Side-chain swaps in an antibody against CheW

The surface this antibody covers is made largely of loops and the β-strands beside them, with a little helix, and it mixes hydrophobic side chains with polar and charged ones. It belongs to a CheW protein from Spirochaetales, possibly a single domain of it. Every structure and every effect on binding described here comes from computation, with no experiment behind it.

Target sequence: MAEQYLTFDIQNERYGILVSQVEVVLEMLPITRVPNSAPSILGVINHRGSVVPVLDLRPIFGITVQDTIMGTSIIIAEMKYANEEVPLGILADQVYEVISIPDEDIEAQPSIGKTIKESFISGIAKVQDQFVILFSLERILNVILKDQLILK

Starting antibody variable domains: VH: QVQLVQSGAEVRKPGASVTVSCKTSGYNILKYLMVWVRQAPGQGLEWMGVIIPKFGFEYFAQKFKGRVTLTRDTSTSTVFMELSSLRSDDTAIYYCARDYLGDDGSSSEQGMDFWGQGTLVTVSS VL: DIVMTQSPLSLPVTPGEAASISCRSSQSVLDDYGYNYLDWYLQKPGQSPQLLIYLASNRFTGVPHRFSGSGSGTEFTLKISRVEAEDVGVYYCMQREGTPTFGQGTKVEIK

In silico complex, binder last:
């Protein structure tokens, strides 16, 4: 069995999410900031007439916001959370082509990790001599946004 | 013909709570944010917080966390601001304001484009 | 919180005269992507505030071209090329890079 992943960089690390969850990749645009939210919640944008939260995952992954210019793209994903479809934007430095990763090439990660970062990782794969860190949007929502997300 | 019509003036004693309503018409509240701003007599503007009506998420300036609750009723297109544990320095005009996020593909977000008429809340002993 | 400091706080003007209002932030409101999260509002006497300029330099729809905004980072300016009687009121800058905060206001009035 193989799943298809959209891969992207954050601060020279390669990540992947299931392409079935990706709606579109947008070029960077102004974000309406929201104050005093969880560290990874940057703000909101309008996408197709809908209000979409935008995440900056660098704090979750232990990446210090640096002097590099980054965030050329916003990945718009949709996932199910508490039986609702939740649209979400993810900042990325660069987005790559969709790739197919066989399940046997993925080292699975437990949902309960020892660090916050490990809790979000669903697996790690080696693709063309590069490690790709696969994460779960649902785990991110469950840990980071549960107090900020009103699910009704 | 976007309109934001707020509830009428209120008088309260210290320690009480107050709720100000902001009824919208001429647009879909699920597609925008609603900001609350206040202005004490003879003073400048003070940003209080914002609700995202689509999700019901609330975000506040640190000064107001724990005392302000923002809610909405999507069936009546109305947003509510409740301020609790009132003090005399909470006497102010309270405004609701729509935050325009722009249109996808053609315009950028632009800030608070429509404002309610303001609601005077007076806190006196 | 980011502190916004306006100058002058009071600006008497003669109609037809140019006016300039300065706004300084205690830290940069320029993000990593080149956007300056700084808006300008006008509150006319007895009215609710109205948006004039967003993201430092963009005029909101219907705002006369005599209004222009400029600046970046920590220093911003609103200019009115020829003040008209209807321009009287209090002008506020506001940043929204962090928790939104307003400047103290600049009262513009006809002398």
């Amino acid at each position: 069995m193989a799943e298809q992943y959209l891969t992207f960089d954050i601060q020279n690390e390669r990540y992947g999410i299931l392409v079935s969850q990706v709606e579109v990749v947008l070029e960077m645009l102004p974000i309406t900031r929201v104050p005093n939210s969880a560290p990874s919640i940057l703000g909101v944008i309008n996408h197709r007439g809908s209000v979409v939260p935008v995440l900056d995952l660098r704090p979750i992954f232990g990446i210090t916001v640096q002097d590099t210019i980054m965030g050329t793209s916003i990945i718009i994903a949709e996932m199910k959370y508490a039986n609702e479809e939740v649209p979400l934007g993810i900042l990325a430095d660069q987005v790559y082509e969709v790739i197919s990763i066989p399940d046997e090439d993925i080292e699975a990660q437990p949902s309960i990790g020892k660090t916050i970062k490990e809790s979000f990782i669903s697996g790690i794969a080696k693709v063309q001599d590069q490690f790709v860190i696969l994460f779960s949007l649902e785990r991110i929502l469950n840990v980071i946004l549960k107090d900020q997300l009103i699910l009704k | 013909q976007v309109q934001l019509v707020q509830s009428g003036a209120e008088v309260r004693k210290p320690g009480a709570s107050v709720t100000v309503s902001c009824k919208t018409s001429g647009y879909n509240i699920l597609k925008y944010l609603m900001v609350w701003v206040r202005q004490a007599p003879g003073q400048g503007l003070e940003w209080m917080g914002v609700i995202i009506p689509k999700f019901g998420f609330e975000y506040f300036a640190q000064k107001f966390k724990g005392r302000v609750t923002l809610t909405r009723d999507t069936s009546t297109s109305t947003v509510f601001m409740e301020l609790s544990s009132l003090r005399s320095d909470d006497t102010a005009i309270y405004y609701c304001a729509r935050d325009y996020l722009g249109d996808d593909g053609s315009s950028s977000e632009q800030g608070m484009d429509f404002w309610g008429q303001g609601t005077l809340v007076t806190v006196s002993s | 919180d980011i502190v916004m400091t306006q100058s002058p706080l009071s600006l008497p003007v003669t109609p037809g005269e140019a006016a300039s209002i300065s706004c300084r932030s205690s830290q940069s409101v320029l993000d990593d992507y080149g956007y300056n999260y700084l808006d300008w509002y006008l509150q006319k006497p007895g009215q609710s505030p109205q948006l004039l300029i967003y993201l430092a330099s963009n005029r909101f729809t219907g705002v006369p071209h005599r209004f222009s905004g400029s600046g970046s980072g920590t220093e911003f300016t609103l200019k009115i090329s020829r003040v008209e009687a209807e321009d009287v009121g209090v002008y506020y800058c506001m940043q929204r890079e962090g928790t939104p905060t307003f400047g103290q206001g600049t009262k513009v009035e006809i002398k």

Residues are numbered sequentially along each chain, not by an antibody numbering scheme. Antibody residues are marked heavy-chain or light-chain, and their contact partners belong to the target. Each variant carries one swap and is compared with the parent sequence, the best design up to that point.

We begin with light-chain p.Tyr33Gln in CDR-L1, where the tyrosine lies against target Met28 and Gly71. The result is a large predicted loss. The variant cannot be placed on the target with confidence, so its contacts are unknown. Glutamine can form hydrogen bonds but has no broad, flat face, which suggests that the ring matters on this patch.

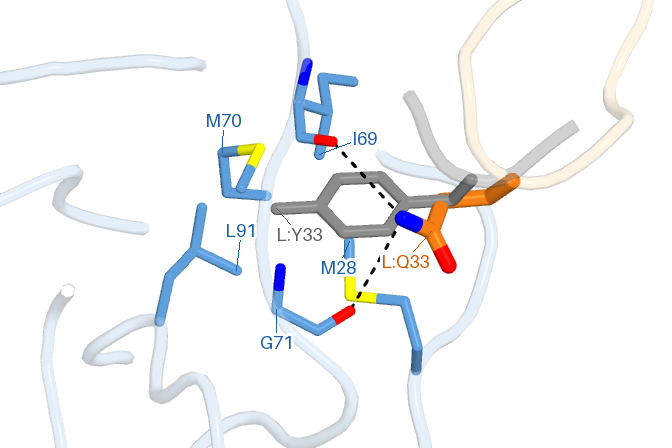
Light-chain p.Tyr33Gln near target Met28, Ile69 and Gly71, with the old side chain gray, the new one orange and target residues blue. In every panel, a dashed line is a polar contact in that particular model; only those that persist from model to model count as bonds in the text.

Light-chain Leu55, in CDR-L2, rests on target Pro30, and p.Leu55Lys replaces it with a long, charged side chain. This variant is expected to be a much weaker binder, and it yields no reliable model of the complex. The proline ring offers a nonpolar surface and nothing to pair with a charge, so leucine is probably the better match.

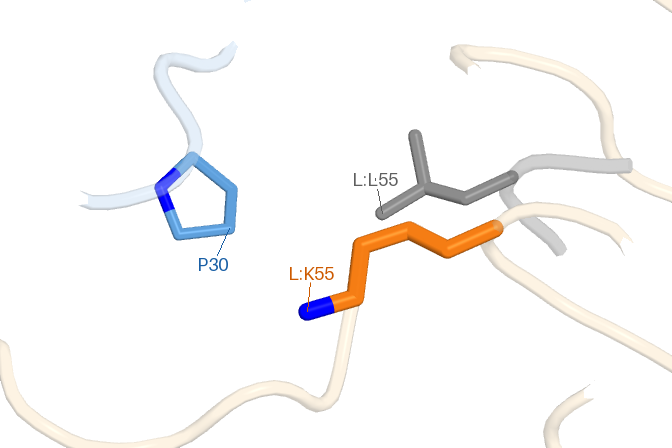
Light-chain p.Leu55Lys beside target Pro30.

Back in CDR-L1, light-chain p.Tyr35His changes a ring that packs against target Leu29 and Pro30. The swap is predicted to be very harmful, and the binding geometry becomes uncertain. Histidine is aromatic too, but smaller and more polar, and it may cover these hydrophobic loop residues poorly.

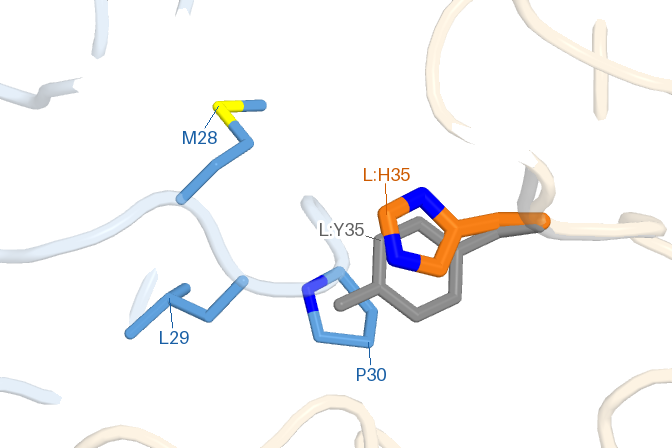
Light-chain p.Tyr35His, overlaid on the parent's pose, with target Met28, Leu29 and Pro30.

Heavy-chain Leu33, in CDR-H1, contacts Val44 on a target strand. Enlarging it with p.Leu33Phe is predicted to weaken binding sharply. No dependable pose emerges, but one plausible reading is that a rigid ring does not fit where the branched leucine does.

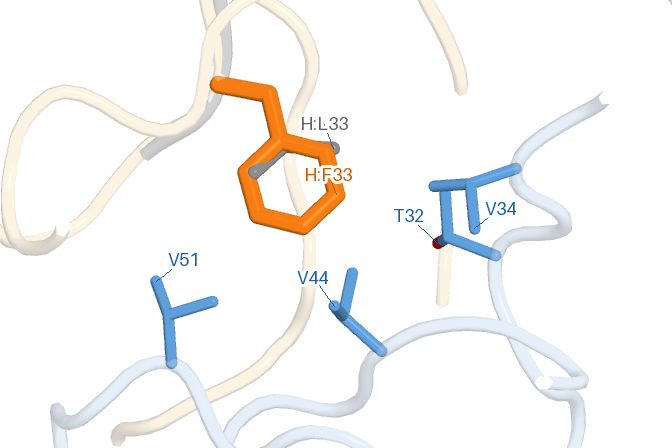
Heavy-chain p.Leu33Phe, superimposed on the parent's pose, near target Val34, Val44 and Val51.

At the same position, heavy-chain p.Leu33Lys exchanges the leucine on target Val44 for a flexible, positively charged residue. Again the predicted loss is large and the complex is unresolved. Flexibility is evidently not enough, perhaps because burying a charge against valine costs it the water that normally surrounds it.

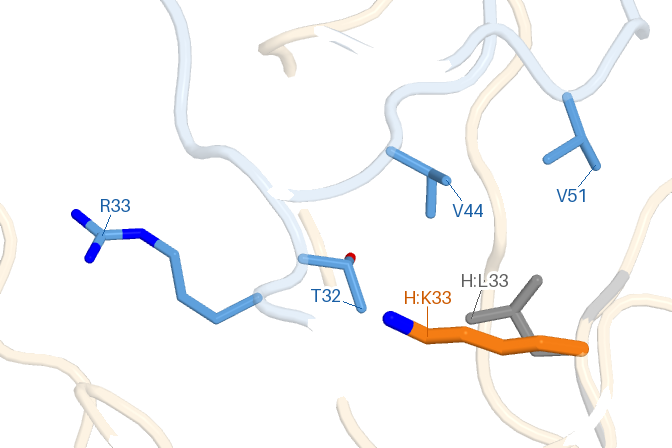
Heavy-chain p.Leu33Lys, placed in the parent's pose, near target Thr32, Val44 and Val51.

With heavy-chain p.Leu33Trp, the leucine against target Val44 gives way to the largest aromatic side chain. A much weaker binder is expected, with no trustworthy placement on the target. Taken together, the swaps here suggest a snug hydrophobic site that accepts neither extra bulk nor charge.

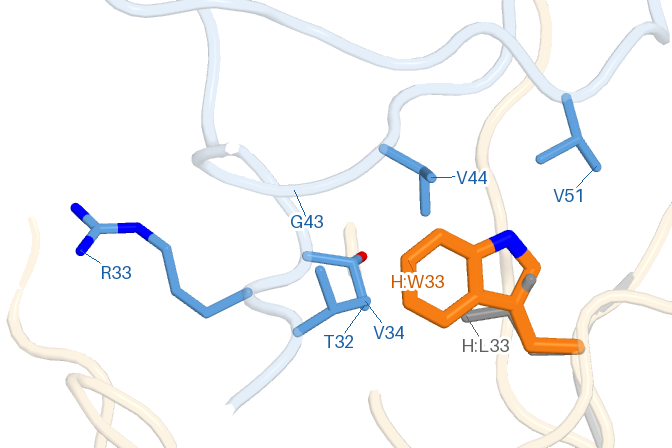
Heavy-chain p.Leu33Trp, overlaid on the parent's pose, among target Thr32, Val34, Val44 and Val51.

In CDR-H3, heavy-chain Gly102 hydrogen-bonds through its backbone to target Asn46. Adding a methyl group with p.Gly102Ala is predicted to be helpful. The alanine bonds backbone to backbone with Asn46 and also packs on Pro30, while heavy-chain Asp104 gains contact with target Leu26. The methyl probably fills a small gap, and it may also steady the loop, since alanine allows fewer backbone conformations than glycine. This variant becomes the parent sequence.

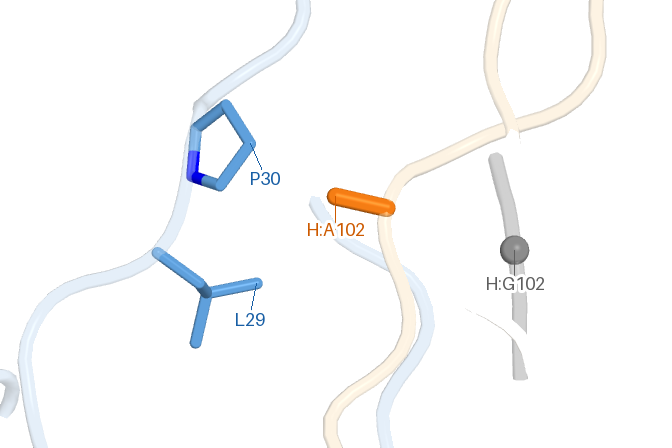
Heavy-chain p.Gly102Ala beside target Leu29 and Pro30, with the previous antibody superimposed on the new pose.

Heavy-chain p.Lys31Ser shortens a CDR-H1 side chain that leans on target Gly49. The outcome is a predicted gain. Serine hydrogen-bonds to the backbone of Gly49, and its own backbone bonds to Asn46. Elsewhere, heavy-chain Lys54 picks up a hydrogen bond to target Ser50, while light-chain Tyr35 loses one to the Met28 backbone. A short polar residue seems to suit this target loop better than a long, mobile one. Heavy-chain Ser31 joins Ala102 in the parent sequence.

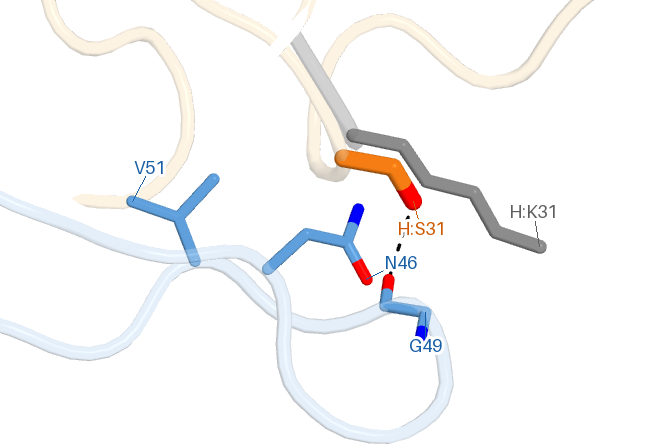
Heavy-chain p.Lys31Ser with target Asn46, Gly49 and Val51.

Light-chain p.Tyr35Phe removes just the hydroxyl from the ring lying on target Leu29 and Pro30. The swap is predicted to be harmless, though it brings no gain and is not kept. Phenylalanine covers both residues and Met28 as well. Set beside the histidine variant, this implies that the hydrophobic six-membered ring is what counts and that the hydroxyl is dispensable.

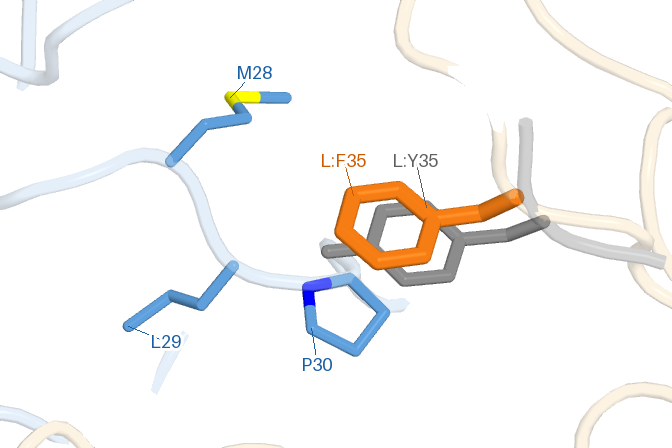
Light-chain p.Tyr35Phe against target Met28, Leu29 and Pro30.

In the current parent sequence, light-chain Tyr33 packs on target Met28, Ile69 and Thr72 and hydrogen-bonds to Arg58. Making it acidic with p.Tyr33Glu gives a large predicted loss. Glutamate retains only the Met28 contact and forms no salt bridge with the arginine. As with glutamine, the likely problem is the missing ring, which spreads across the patch and holds a polar group at its far end.

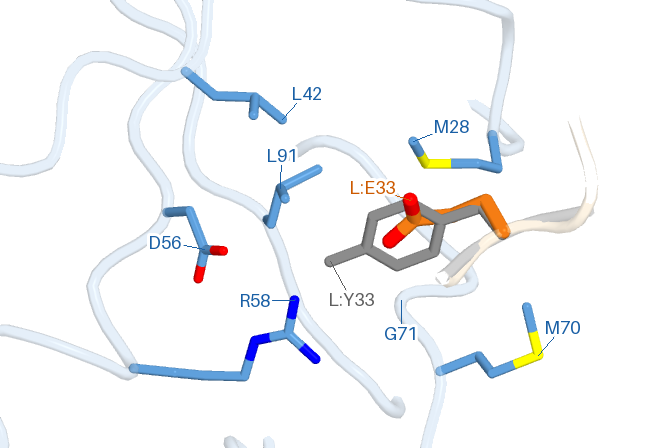
Light-chain p.Tyr33Glu near target Met28, Asp56, Arg58 and Leu91.

Heavy-chain p.Phe57Lys alters a CDR-H2 residue that sits against Gln148 in a target helix. Predicted binding is about the same, and the phenylalanine stays. Lysine only grazes Asp147, Gln148 and Leu149, and light-chain Tyr35 regains its hydrogen bond to the target Met28 backbone. Because a ring can give way to a charge at so little cost, this contact probably contributes little.

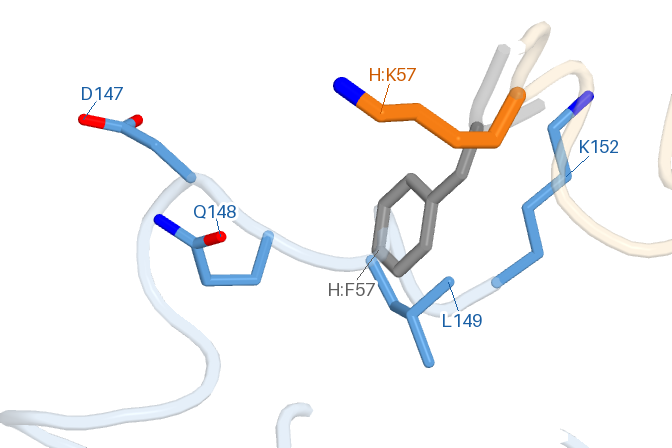
Heavy-chain p.Phe57Lys near target Asp147, Gln148, Leu149 and Lys152.

Light-chain Gly34, in CDR-L1, just brushes target Thr68. Giving it a side chain with p.Gly34Gln is predicted to be neutral, so the parent sequence stands. The glutamine finds no lasting partner on the target and presumably remains in solvent. Added atoms are of little use without a surface to meet.

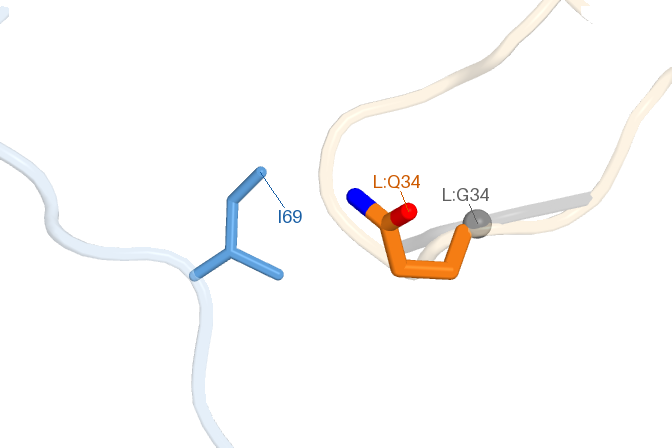
Light-chain p.Gly34Gln with target Ile69.

Heavy-chain p.Leu101Pro changes a CDR-H3 residue that touches target Thr32, Val44, Ile45, Asn46 and Val51. The variant is expected to bind about as well as its parent and is not carried forward. Proline keeps only Val44 and Ile45, while neighboring heavy-chain Tyr100 now packs on Asn46. That contact, or a stiffer loop, may offset the lost packing, but the contacts alone do not explain the tolerance.

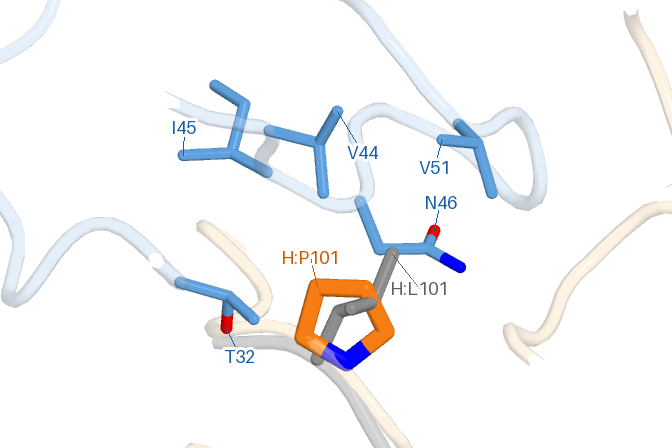
Heavy-chain p.Leu101Pro among target Thr32, Val44, Ile45, Asn46 and Val51.

Further along CDR-H3, heavy-chain Gln110 lies on target Pro30. The swap p.Gln110Arg is predicted to weaken binding and is dropped. Arginine still packs on Pro30 and even adds a hydrogen bond to Thr32, so the contacts do not account for the loss. Its bulk, or its charge near target Arg33, might be responsible. An extra hydrogen bond does not guarantee a better design.

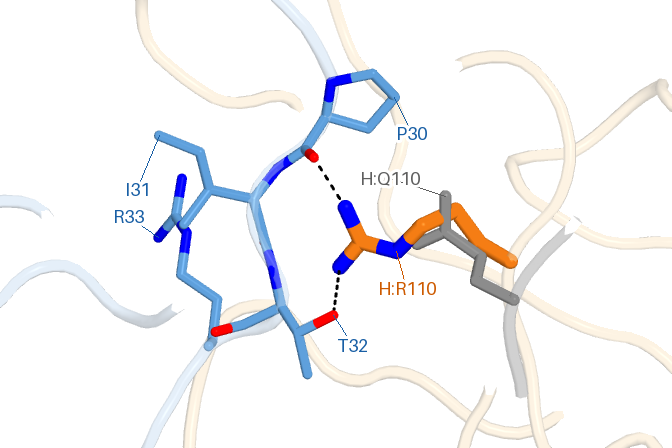
Heavy-chain p.Gln110Arg beside target Pro30, Ile31, Thr32 and Arg33.

Heavy-chain Tyr59, in CDR-H2, contacts target Val34, Ser37 and Gln148, and hydrogen-bonds to the last of these. With p.Tyr59Thr, the antibody is expected to be a stronger binder. Threonine packs on Pro35 and hydrogen-bonds to both the Pro35 backbone and Asn36, while heavy-chain Ile52 and Phe57 now reach Val34. The smaller side chain probably lets this target loop settle closer to the antibody. Heavy-chain Thr59 enters the parent sequence.

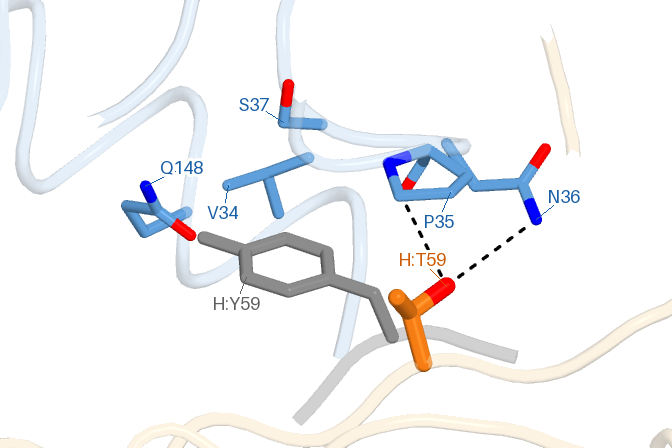
Heavy-chain p.Tyr59Thr with target Val34, Pro35, Asn36, Ser37 and Gln148.

Heavy-chain Phe57 now touches target Val34, Gln148 and Lys152, and p.Phe57Trp enlarges its ring. There is no clear predicted gain or loss, and the swap is set aside. Tryptophan packs on Ile41, Pro53, Gln148 and Leu149 and hydrogen-bonds to the Gln148 backbone. However, heavy-chain Ile52 loses Val34, and heavy-chain Thr59 loses its bond to Asn36. The changes may cancel, and together with the lysine variant they point to a permissive position.

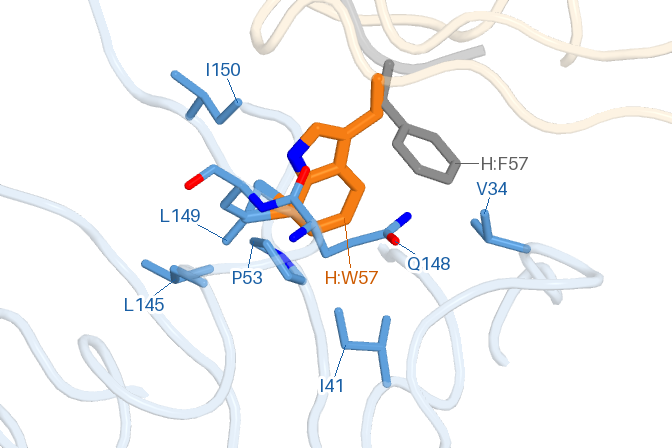
Heavy-chain p.Phe57Trp near target Val34, Ile41, Pro53, Gln148 and Leu149.

Heavy-chain p.Tyr32Ser removes a CDR-H1 ring that has only glancing contact with target Val51. It is predicted to be harmless but no improvement, and the tyrosine is retained. Serine is just as marginal against Val51, and heavy-chain Ser31 loses its hydrogen bond to the Gly49 backbone. The ring appears to add little directly, though it may help position its neighbor.

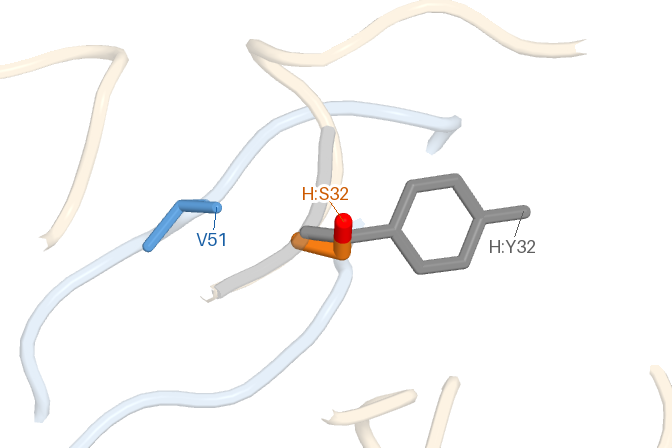
Heavy-chain p.Tyr32Ser near target Val51.

The best design overall combines heavy-chain p.Lys31Ser, p.Tyr59Thr and p.Gly102Ala with the original light chain. It is expected to be a much stronger binder than the starting antibody, and its interface is modelled with confidence.

Final antibody variable domains: VH: QVQLVQSGAEVRKPGASVTVSCKTSGYNILSYLMVWVRQAPGQGLEWMGVIIPKFGFETFAQKFKGRVTLTRDTSTSTVFMELSSLRSDDTAIYYCARDYLADDGSSSEQGMDFWGQGTLVTVSS VL: DIVMTQSPLSLPVTPGEAASISCRSSQSVLDDYGYNYLDWYLQKPGQSPQLLIYLASNRFTGVPHRFSGSGSGTEFTLKISRVEAEDVGVYYCMQREGTPTFGQGTKVEIK

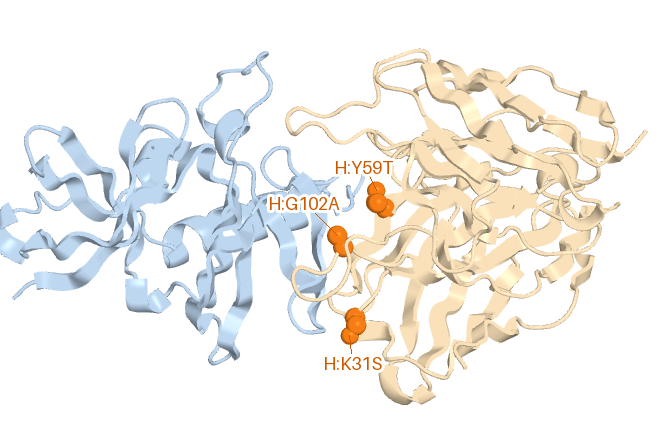
The final complex, with the target pale blue, the antibody pale orange and the side chains that differ from the start as orange spheres.

For this target, the predictions favor well-fitted hydrophobic cover of the stretch from Met28 to Pro30 and of Val44. That means tyrosine at light-chain 33, tyrosine or phenylalanine at light-chain 35, and leucine at both light-chain 55 and heavy-chain 33. Around these, they favor small residues that sit close to the target: alanine at heavy-chain 102 against Pro30, serine at heavy-chain 31 bonding to Asn46 and Gly49, and threonine at heavy-chain 59 bonding to Pro35 and Asn36. In the final model, light-chain Asp31 and Glu97 form salt bridges with target Arg33, and light-chain Asp32 with Arg58, although no variant tests their worth.

Heavy-chain 32, 57 and 101 and light-chain 34 tolerate the swaps tried, without predicted benefit. The changes to avoid, on these predictions, are aromatic bulk or lysine at heavy-chain 33, lysine at light-chain 55, arginine at heavy-chain 110, and smaller polar replacements for the rings at light-chain 33 and 35.